Antibody substitutions against a YcgL domain-containing protein

The target is the YcgL domain-containing protein BFR57_06410 from Idiomarinaceae.

Target sequence: MLCDVFKSSKKSDTYLYLPLGSEFDELPEALVNHFGTPQKIMTINLDKRDQLARISVEELKQHLVEPGYYLQLPPQQESML

Starting antibody Fv, numbered sequentially along each chain: VH: QVQLVQSGAEVKKPGSSVKVSCKASGGTLNKGPVSWVRQAPGQGLEWMGWILLLSKAANYAQKFQGRVIITADESSNTAYMELNSLKSEDTAVYYCAKRDTSLYSSDGERMGPLLDIWGQGTMVTVSS VL: DIVLTQTPLSLPVSLGDQASISCRSSQSLLDEDGSNILHWYLQKPGQSPKLLIYKASNRFSGVPDRFSGSGSGTDFTLKISRVEAEDLGVYFCSQNLHGPRFTFGAGTKLELK

The predicted pose of the binder on its target:
């Protein structure tokens, strides 16, 4: 599974993971408007890795199917909820 | 303009499987999800799931989880829906549908994930 | 899952009548940016569904201005100011608040008396 990674133009240290072929404009309205203009920073082949810095590939693949994306927030926002 | 052309009608026995194809012309299926929607005779519309052709990521409605397999061949610009363990209640017209990724509103307003392009439908009849 | 309830299920009319179709959602369809993620489709006999209205009130390209959508949150209405023969068929509301995962109402059949 190939995955694109985007950096937020509006939110510091905020990244969005999308499965290849997913369009940013297909996401929930609130996410699109708060994330701002996406800057693509890389494409990852998830079949060639077991772990990323903050999430396992298995966990990431689950998010990329339901809800269809993974939003990585700065550590203070993500850690407790 | 993208057009979706589906495979022909099928008659199946209970307990068998069916695989319906959906091929795009005049564009690509590689941008945005392709959804599958069915309609039993005289009934409403039921969303079954979606697929992204490039990543092969697929999501299914819970009702169909475990019986539906949505696949794709990006090189042939084609999506497939396979429904297993067919019952008489699965008699329906099966549609593929997607958003036209080349179109926004005339004033550039974001329309989001809509189903504005539909295939012609494929009748699947399950009879014992 | 978000359930959509349409009323009426059958709406007999005469040509030239006004028609009104209701769709109620089990959850609010209003997003944080003020958009209502509810859409209306018409399915004419023997045809695929066609999009009429997106985001509650926006007419899709080529849809006549006799069609209008209104409502917010959980309660939505499709109105036809003067029913024409080409308007007969089944009307569905649909939502996709959480992305490309859709649910549909059961449909309203607009038919001649």
């Amino acid at each position: 599974m190939l995955c694109d990674v985007f950096k937020s133009s509006k939110k510091s240290d905020t990244y969005l993971y999308l499965p290849l072929g997913s369009e940013f404009d297909e996401l929930p309205e609130a996410l699109v408007n708060h994330f701002g203009t996406p800057q693509k920073i890389m494409t990852i082949n998830l079949d060639k890795r077991d772990q990323l810095a903050r999430i396992s590939v298995e966990e990431l693949k689950q998010h990329l199917v339901e809800p269809g994306y993974y939003l990585q927030l700065p550590p203070q926002q993500e850690s407790m909820l | 303009q993208v057009q979706l052309v589906q495979s022909g009608a099928e008659v199946k026995k209970p307990g068998s499987s069916v695989k319906v194809s959906c091929k795009a012309s005049g564009g690509t299926l590689n941008k945005g999800p392709v959804s599958w929607v069915r309609q039993a005779p005289g009934q409403g519309l039921e969303w079954m799931g979606w697929i992204l052709l490039l990543s092969k990521a697929a999501n299914y409605a819970q009702k169909f989880q475990g019986r539906v397999i949505i696949t794709a061949d990006e090189s042939s610009n084609t999506a497939y829906m396979e429904l297993n363990s067919l019952k008489s209640e699965d008699t329906a017209v099966y549609y593929c549908a997607k958003r036209d990724t080349s179109l926004y509103s005339s004033d550039g307003e974001r329309m989001g994930p809509l189903l504005d392009i539909w295939g012609q439908g494929t009748m699947v009849t399950v009879s014992s | 899952d978000i359930v959509l309830t349409q009323t009426p299920l059958s709406l007999p009319v005469s040509l030239g009548d006004q028609a009104s179709i209701s769709c109620r959602s089990s959850q609010s369809l209003l997003d944080e940016d003020g958009s209502n993620i509810l859409h209306w489709y018409l399915q004419k006999p023997g045809q695929s569904p066609k999009l009429l209205i997106y985001k509650a009130s926006n007419r899709f390209s080529g849809v006549p201005d006799r069609f209008s959508g209104s409502g917010s949150g959980t309660d939505f209405t499709l109105k036809i100011s003067r029913v024409e023969a080409e308007d007969l068929g089944v009307y569905f509301c649909s939502q996709n608040l959480h992305g490309p995962r859709f649910t549909f109402g059961a449909g309203t059949k607009l038919e001649l008396k």

The structures and outcomes here are all predictions, with no binding measurements behind them.

The first design carries light I37A and ranks lower than the starting antibody, which remains the working design. Light Ile37, in CDR-L1, has no lasting contact with the target, yet with alanine there the complex cannot be modelled with confidence. The contacts do not explain this, though the larger side chain may help support the loop.

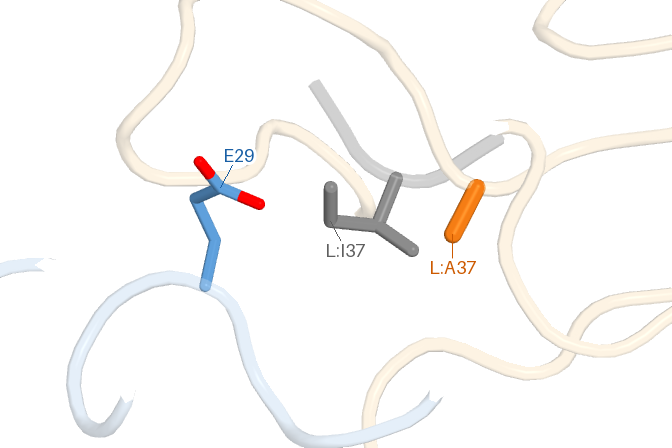
Light I37A near target Glu29, with the old side chain in gray, the new one in orange and the target in blue. Only one of the repeated predictions is pictured each time, with dashes for its possible hydrogen bonds; a bond that most other predictions lack is treated as absent in the text.

Heavy T101H, in CDR-H3, ranks higher and becomes the working design. The threonine only grazes target Glu26, whereas histidine lies against Glu23 and Glu26 and hydrogen-bonds to the latter. The ring probably suits this acidic stretch because it reaches farther while still offering a hydrogen-bond donor.

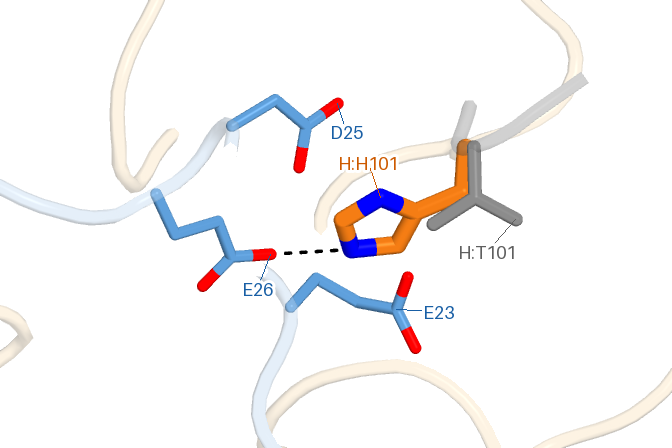
Heavy T101H beside target Glu23, Asp25 and Glu26.

With heavy P113A, also in CDR-H3, the design ranks higher, and the alanine is kept. Both side chains rest on target Glu26, so the differences lie elsewhere. Light Asp33 gains a hydrogen bond to target Asn33, and light Lys55 gains a salt bridge to target Glu29. Meanwhile heavy Ala57 eases off target Met1, and heavy Arg110 loses a hydrogen bond to the backbone of target Phe24. Removing proline's backbone constraint may let the antibody settle in a way that engages the light chain better.

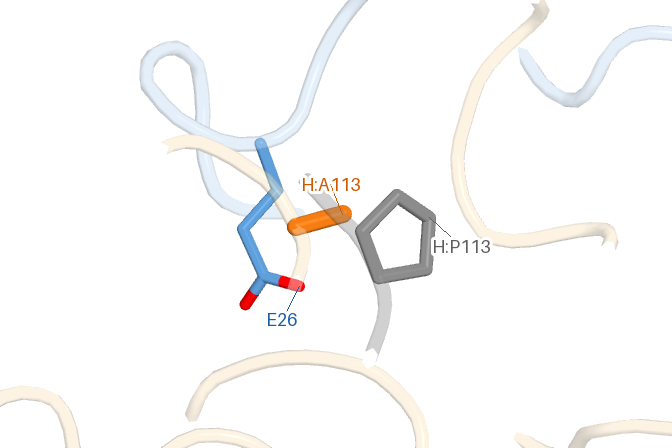
Heavy P113A next to target Glu26.

Pairing heavy A57W with light E32F gives a design that ranks far lower, and it is set aside. In the working design, heavy Ala57 in CDR-H2 just reaches target Met1, Pro19 and Val65, while light Glu32 in CDR-L1 leans on target Ala30. With both aromatic rings added, no reliable arrangement of the complex emerges, and this pair alone cannot tell us which is responsible.

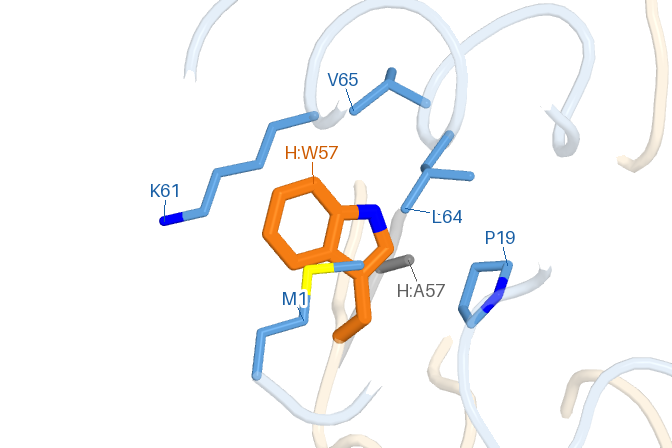
Heavy A57W among target Met1, Pro19, Lys61, Leu64 and Val65.

Heavy P33R, in CDR-H1, ranks far lower and is dropped. The proline makes only glancing contact with target Glu26. Arginine could in principle pair with that carboxylate, but the antibody's placement becomes uncertain instead. The position may need a compact residue, or the backbone shape that proline imposes.

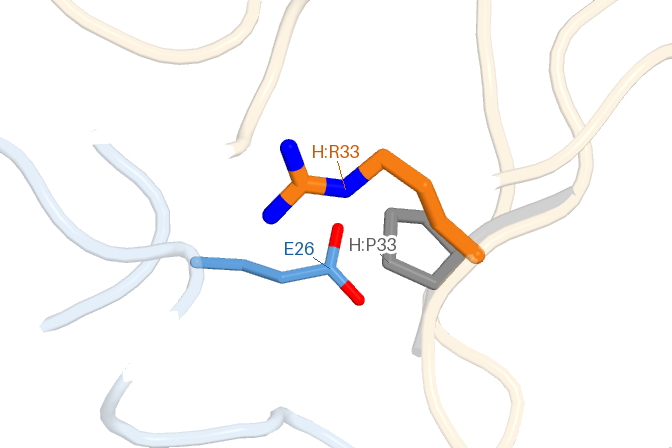
Heavy P33R overlaid on the working design's structure, near target Glu26.

The next design combines heavy E109K with light E32F and ranks about level, so the working design stands. Heavy position 109, in CDR-H3, makes no persistent contact with either charge, and light Phe32 sits against target Ala30 just as the glutamate does. Largely unchanged contacts fit the unchanged rank, and the phenylalanine appears tolerated here.

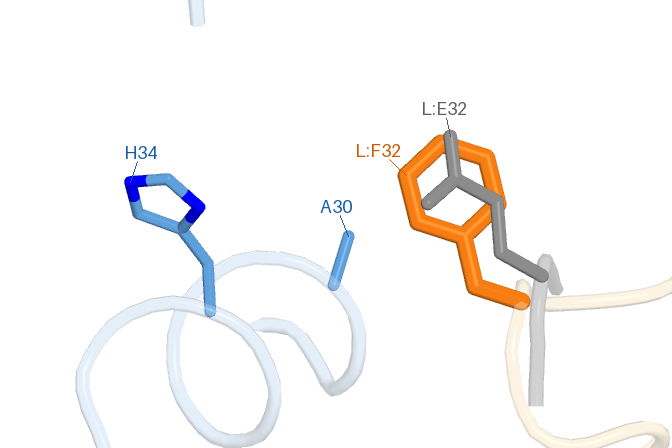
Light E32F beside target Ala30 and His34.

On its own, heavy A57W ranks far lower and is not taken up. Alanine's faint contacts with target Met1, Pro19 and Val65 give way to a complex with no dependable geometry. The tryptophan is therefore enough to account for the drop seen when it is paired with light E32F. Its neighbours would be hydrophobic, so the difficulty may lie in how this working design presents so large a ring.

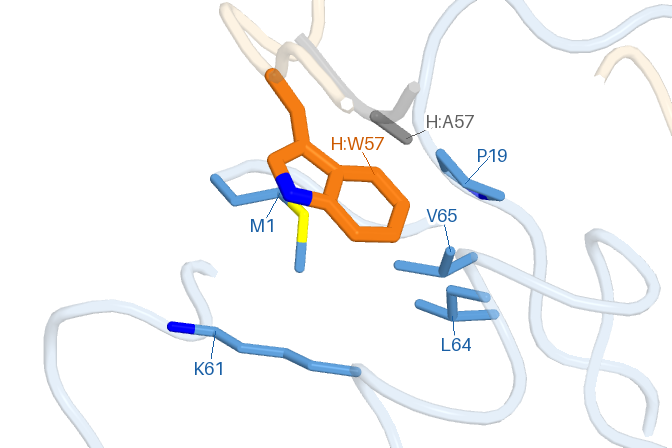
Heavy A57W with target Met1, Pro19, Lys61, Leu64 and Val65.

Together, heavy P33R, heavy A57W and light E32F rank far lower, leaving the working design as it is. The original residues meet the target around Glu26, Pro19 and Ala30, respectively, but their replacements cannot be located against it with any certainty. That agrees with what each heavy substitution does alone.

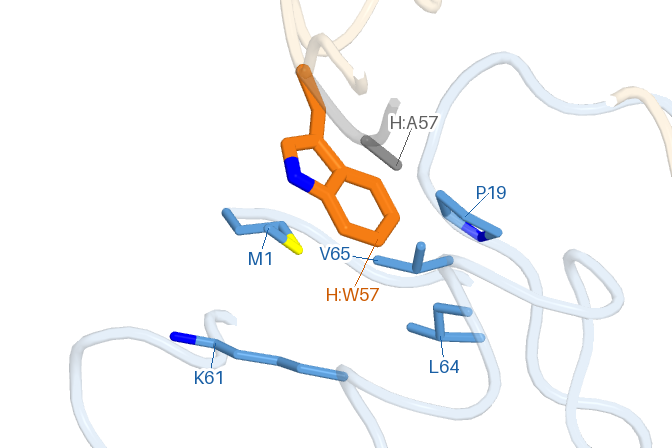
Heavy A57W and the surrounding target residues Met1, Pro19, Lys61, Leu64 and Val65.

A design with heavy P33R, light E32F and light P100Y ranks far lower and is discarded. Light Pro100, in CDR-L3, has no regular partner on the target, and the new complex is too uncertain to show whether tyrosine finds one. Heavy P33R could explain the whole loss, so we learn little about the light substitutions.

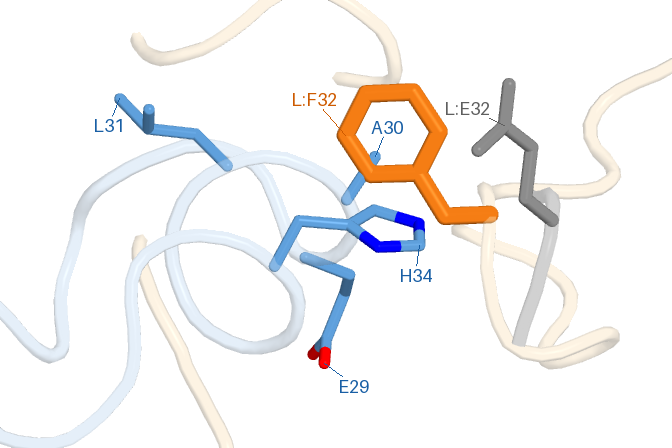
Light E32F overlaid on the working design's structure, near target Glu29, Ala30, Leu31 and His34.

Combining heavy N59F, heavy A113K and light G99N ranks lower, and none is retained. Heavy Asn59, in CDR-H2, hydrogen-bonds to target Glu66 and the backbone of Val65; phenylalanine still touches Val65 but can make neither bond. Heavy Lys113 adds a hydrogen bond to the backbone of target Glu26. Light Asn99 reaches target Pro67 and bonds to its backbone, where glycine has no stable contact. Elsewhere, light Pro100 meets target Glu66 and light Asp33 loses its bond to target Asn33. The losses may outweigh the gains, but no single substitution can be blamed.

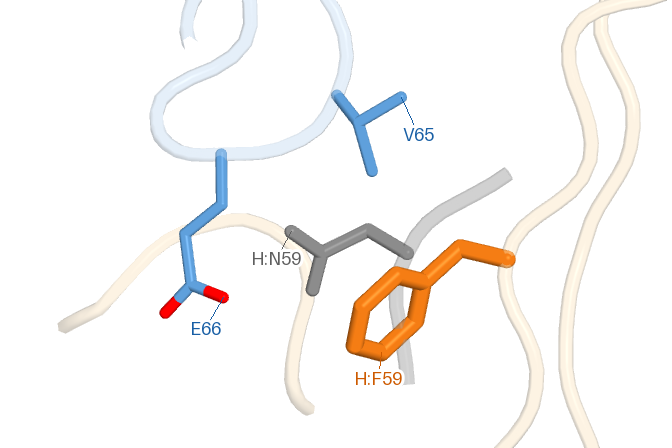
Heavy N59F beside target Val65 and Glu66.

Light D33G, in CDR-L1, ranks higher and joins the working design. It gives up the aspartate's hydrogen bond to target Asn33, and the glycine merely brushes Glu29, Ala30 and Asn33. Nearby, however, light Asp31 gains a hydrogen bond to the backbone of target Ala30. Glycine's flexibility may allow that approach, and shedding a negative charge near target Glu29 could also help.

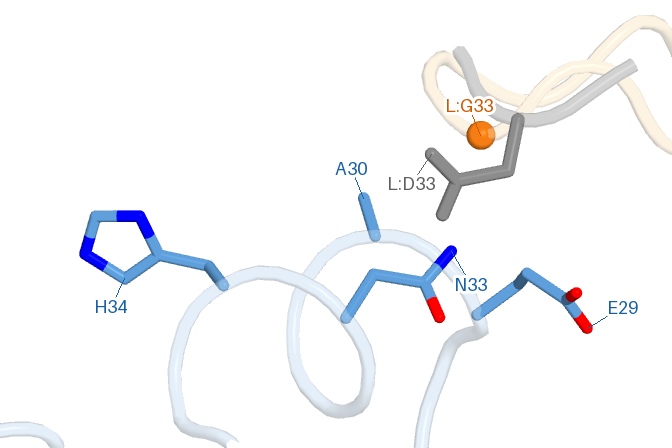
Light D33G near target Glu29, Ala30, Asn33 and His34.

With heavy G32F, in CDR-H1, the design ranks far lower, so the glycine stays. Heavy Gly32 makes a main-chain hydrogen bond with target Gly21, and the phenylalanine version has no well-defined position on the target. Where two backbones come this close, there is probably little room for a bulky side chain.

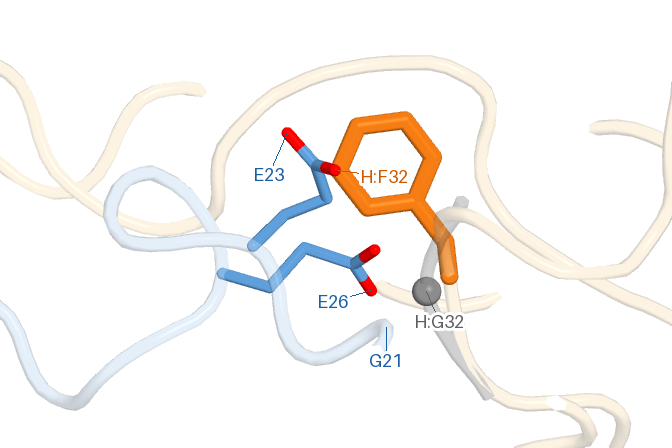
Heavy G32F overlaid on the working design's structure, with target Gly21, Glu23 and Glu26.

Heavy P33Y and heavy L54W together rank far lower, and both are left behind. The proline skims target Glu26, and heavy Leu54 in CDR-H2 lies over target Leu20 and Gly21. With the two large rings in their place, the prediction no longer settles on a trustworthy complex. Either could be responsible, although the result fits the earlier sensitivity of heavy Pro33.

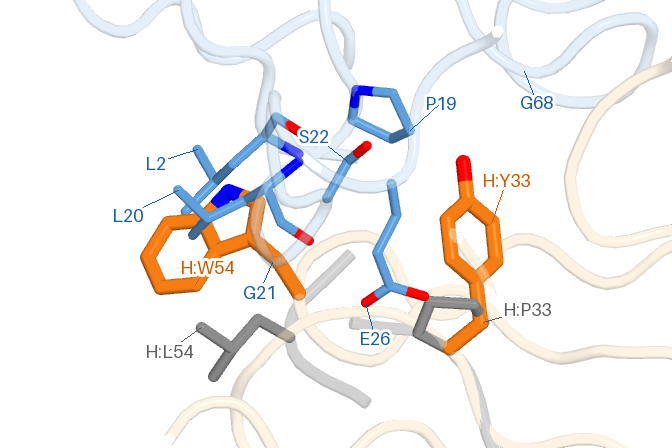
Heavy L54W and P33Y overlaid on the working design's structure, with target residues including Pro19, Leu20, Gly21, Ser22 and Glu26.

A design with heavy A57W, light E32F and light P100Y ranks higher, and all three are carried forward. Where heavy Ala57 rests on target Pro19 alone, tryptophan spreads across Met1, Pro19, Leu64 and Val65. Light Glu32 hardly reaches target Ala30, but phenylalanine covers Pro28, Ala30, Leu31 and Leu81. Both rings thus find nonpolar surfaces. Light Tyr100 lies against target Glu26 and hydrogen-bonds to it, contacts the proline lacks.

The surroundings shift too. Heavy Ala113 gains a main-chain hydrogen bond with target Glu26, and light His98 meets target Glu66, while heavy Asn59 loses its hydrogen bonds and heavy Ser55 comes off target Pro19. Compared with the earlier pairing of heavy A57W and light E32F, which ranks far lower, this design also has light Gly33 and Tyr100. Either or both may seat the antibody so that the tryptophan fits, but the gain belongs to the combination.

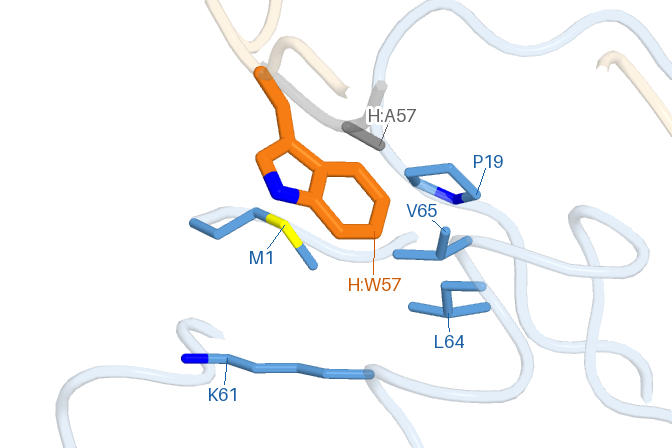
Heavy A57W among target Met1, Pro19, Lys61, Leu64 and Val65.

Adding heavy L52F and light R101L ranks higher, giving a new working design. In CDR-H2, heavy Phe52 keeps the leucine's contacts with target Pro19 and Ser22. In CDR-L3, light Leu101 simply rests against target Glu66, where arginine forms a salt bridge. Heavy Ser55 regains target Pro19 and picks up hydrogen bonding to the backbone of Leu2, while losing a bond to the backbone of Leu20. A closer fit of CDR-H2 may make up for the salt bridge, though the two substitutions are not tested separately.

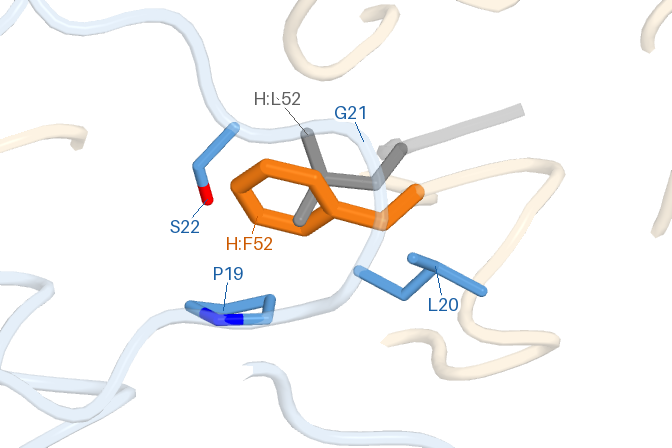
Heavy L52F beside target Pro19, Leu20, Gly21 and Ser22.

Light H98M, in CDR-L3, leaves the rank essentially unchanged, and the histidine remains. Methionine keeps the contact with target Glu66 and extends to Pro67, but that extra reach seems to add little.

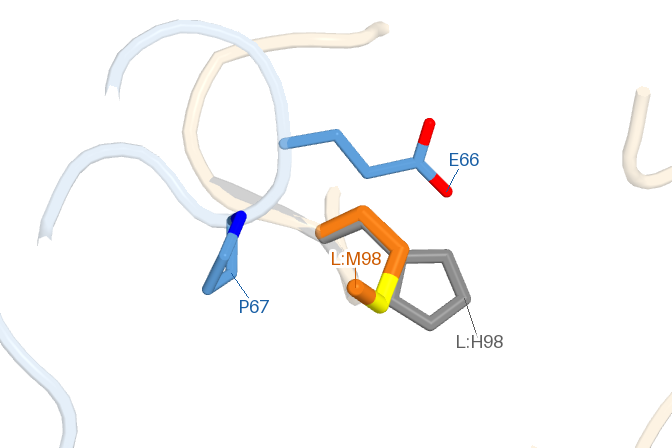
Light H98M next to target Glu66 and Pro67.

Heavy H101Y ranks lower and is not adopted. Tyrosine preserves the packing against target Glu23 and Glu26 and the hydrogen bond to Glu26, but lacks the bond that histidine by now makes to Asp25. Heavy Arg99 also loses its bond to the backbone of target Asp25 and its packing against Glu26, although heavy Phe52 gains contact with target Gly21. The smaller histidine ring, with its two nitrogens, probably bridges the neighbouring carboxylates better than a single hydroxyl can.

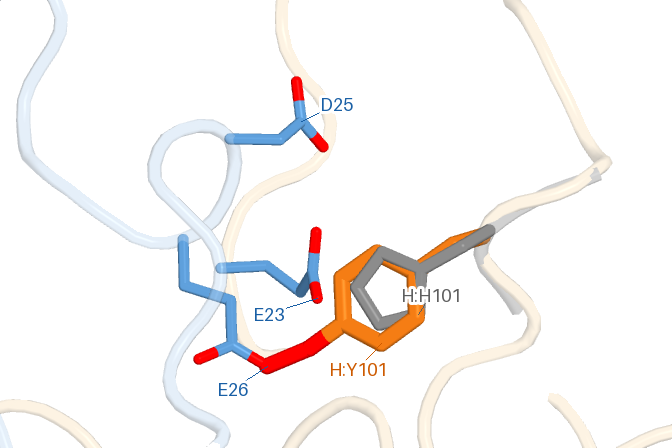
Heavy H101Y beside target Glu23, Asp25 and Glu26.

With heavy R110T and light F32M, the design ranks about the same, and neither is kept. Heavy Arg110, in CDR-H3, now only grazes target Glu29, and threonine is similarly marginal near Asp25 and Glu29. Light Met32 covers target Pro28, Ala30 and Leu31 as phenylalanine does, suggesting that a nonpolar side chain there need not be aromatic.

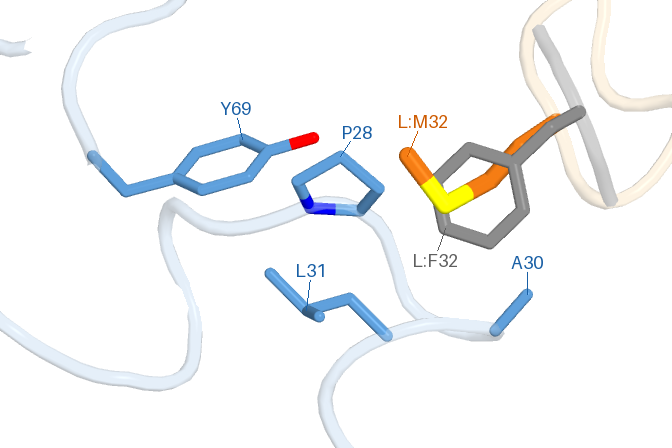
Light F32M with target Pro28, Ala30, Leu31 and Tyr69.

The best design overall carries heavy L52F, A57W, T101H and P113A with light E32F, D33G, P100Y and R101L. It ranks far higher than the starting antibody, and its interface is predicted with confidence.

Final sequence: VH: QVQLVQSGAEVKKPGSSVKVSCKASGGTLNKGPVSWVRQAPGQGLEWMGWIFLLSKWANYAQKFQGRVIITADESSNTAYMELNSLKSEDTAVYYCAKRDHSLYSSDGERMGALLDIWGQGTMVTVSS VL: DIVLTQTPLSLPVSLGDQASISCRSSQSLLDFGGSNILHWYLQKPGQSPKLLIYKASNRFSGVPDRFSGSGSGTDFTLKISRVEAEDLGVYFCSQNLHGYLFTFGAGTKLELK

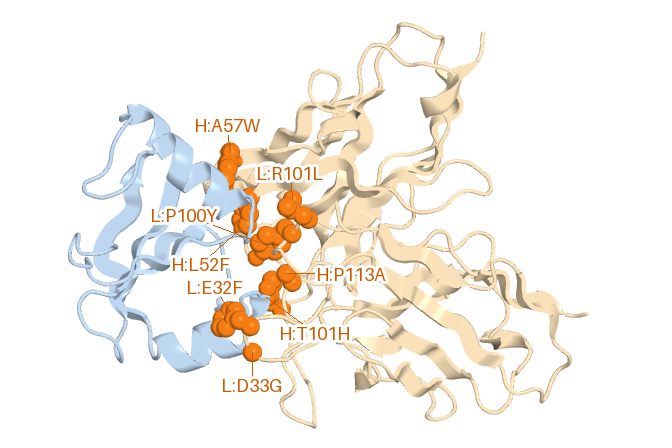
The whole final complex, with the target in pale blue, the antibody in pale orange and the side chains that differ from the start as orange spheres.

Against the target's acidic stretch from Glu23 to Glu26, the predictions favor well-placed hydrogen-bond donors: heavy Arg99 paired with Asp25, heavy His101 spanning Asp25 and Glu26, and light Tyr100 reaching Glu26. Histidine is preferred to threonine or tyrosine at heavy 101, and alanine to proline at heavy 113.

On the target's nonpolar surfaces, they favor large hydrophobic side chains. Heavy Trp50, Phe52 and Trp57 cover the region around target Pro19 and Val65, and phenylalanine or perhaps methionine at light 32 covers target Pro28, Ala30 and Leu31, with glycine next door at light 33. Heavy Trp57 depends on its setting, ranking well only in designs that also carry light Phe32, Gly33 and Tyr100. Light His98 and Leu101 lie against target Glu66, where a salt bridge appears dispensable.

The predictions also favor keeping the small heavy residues Gly32 and Ser55, which hydrogen-bond to the target's backbone. They argue against bulky replacements for heavy Gly32 or Pro33, and against trimming light Ile37 to alanine, even though it makes no lasting contact with the target in the starting complex.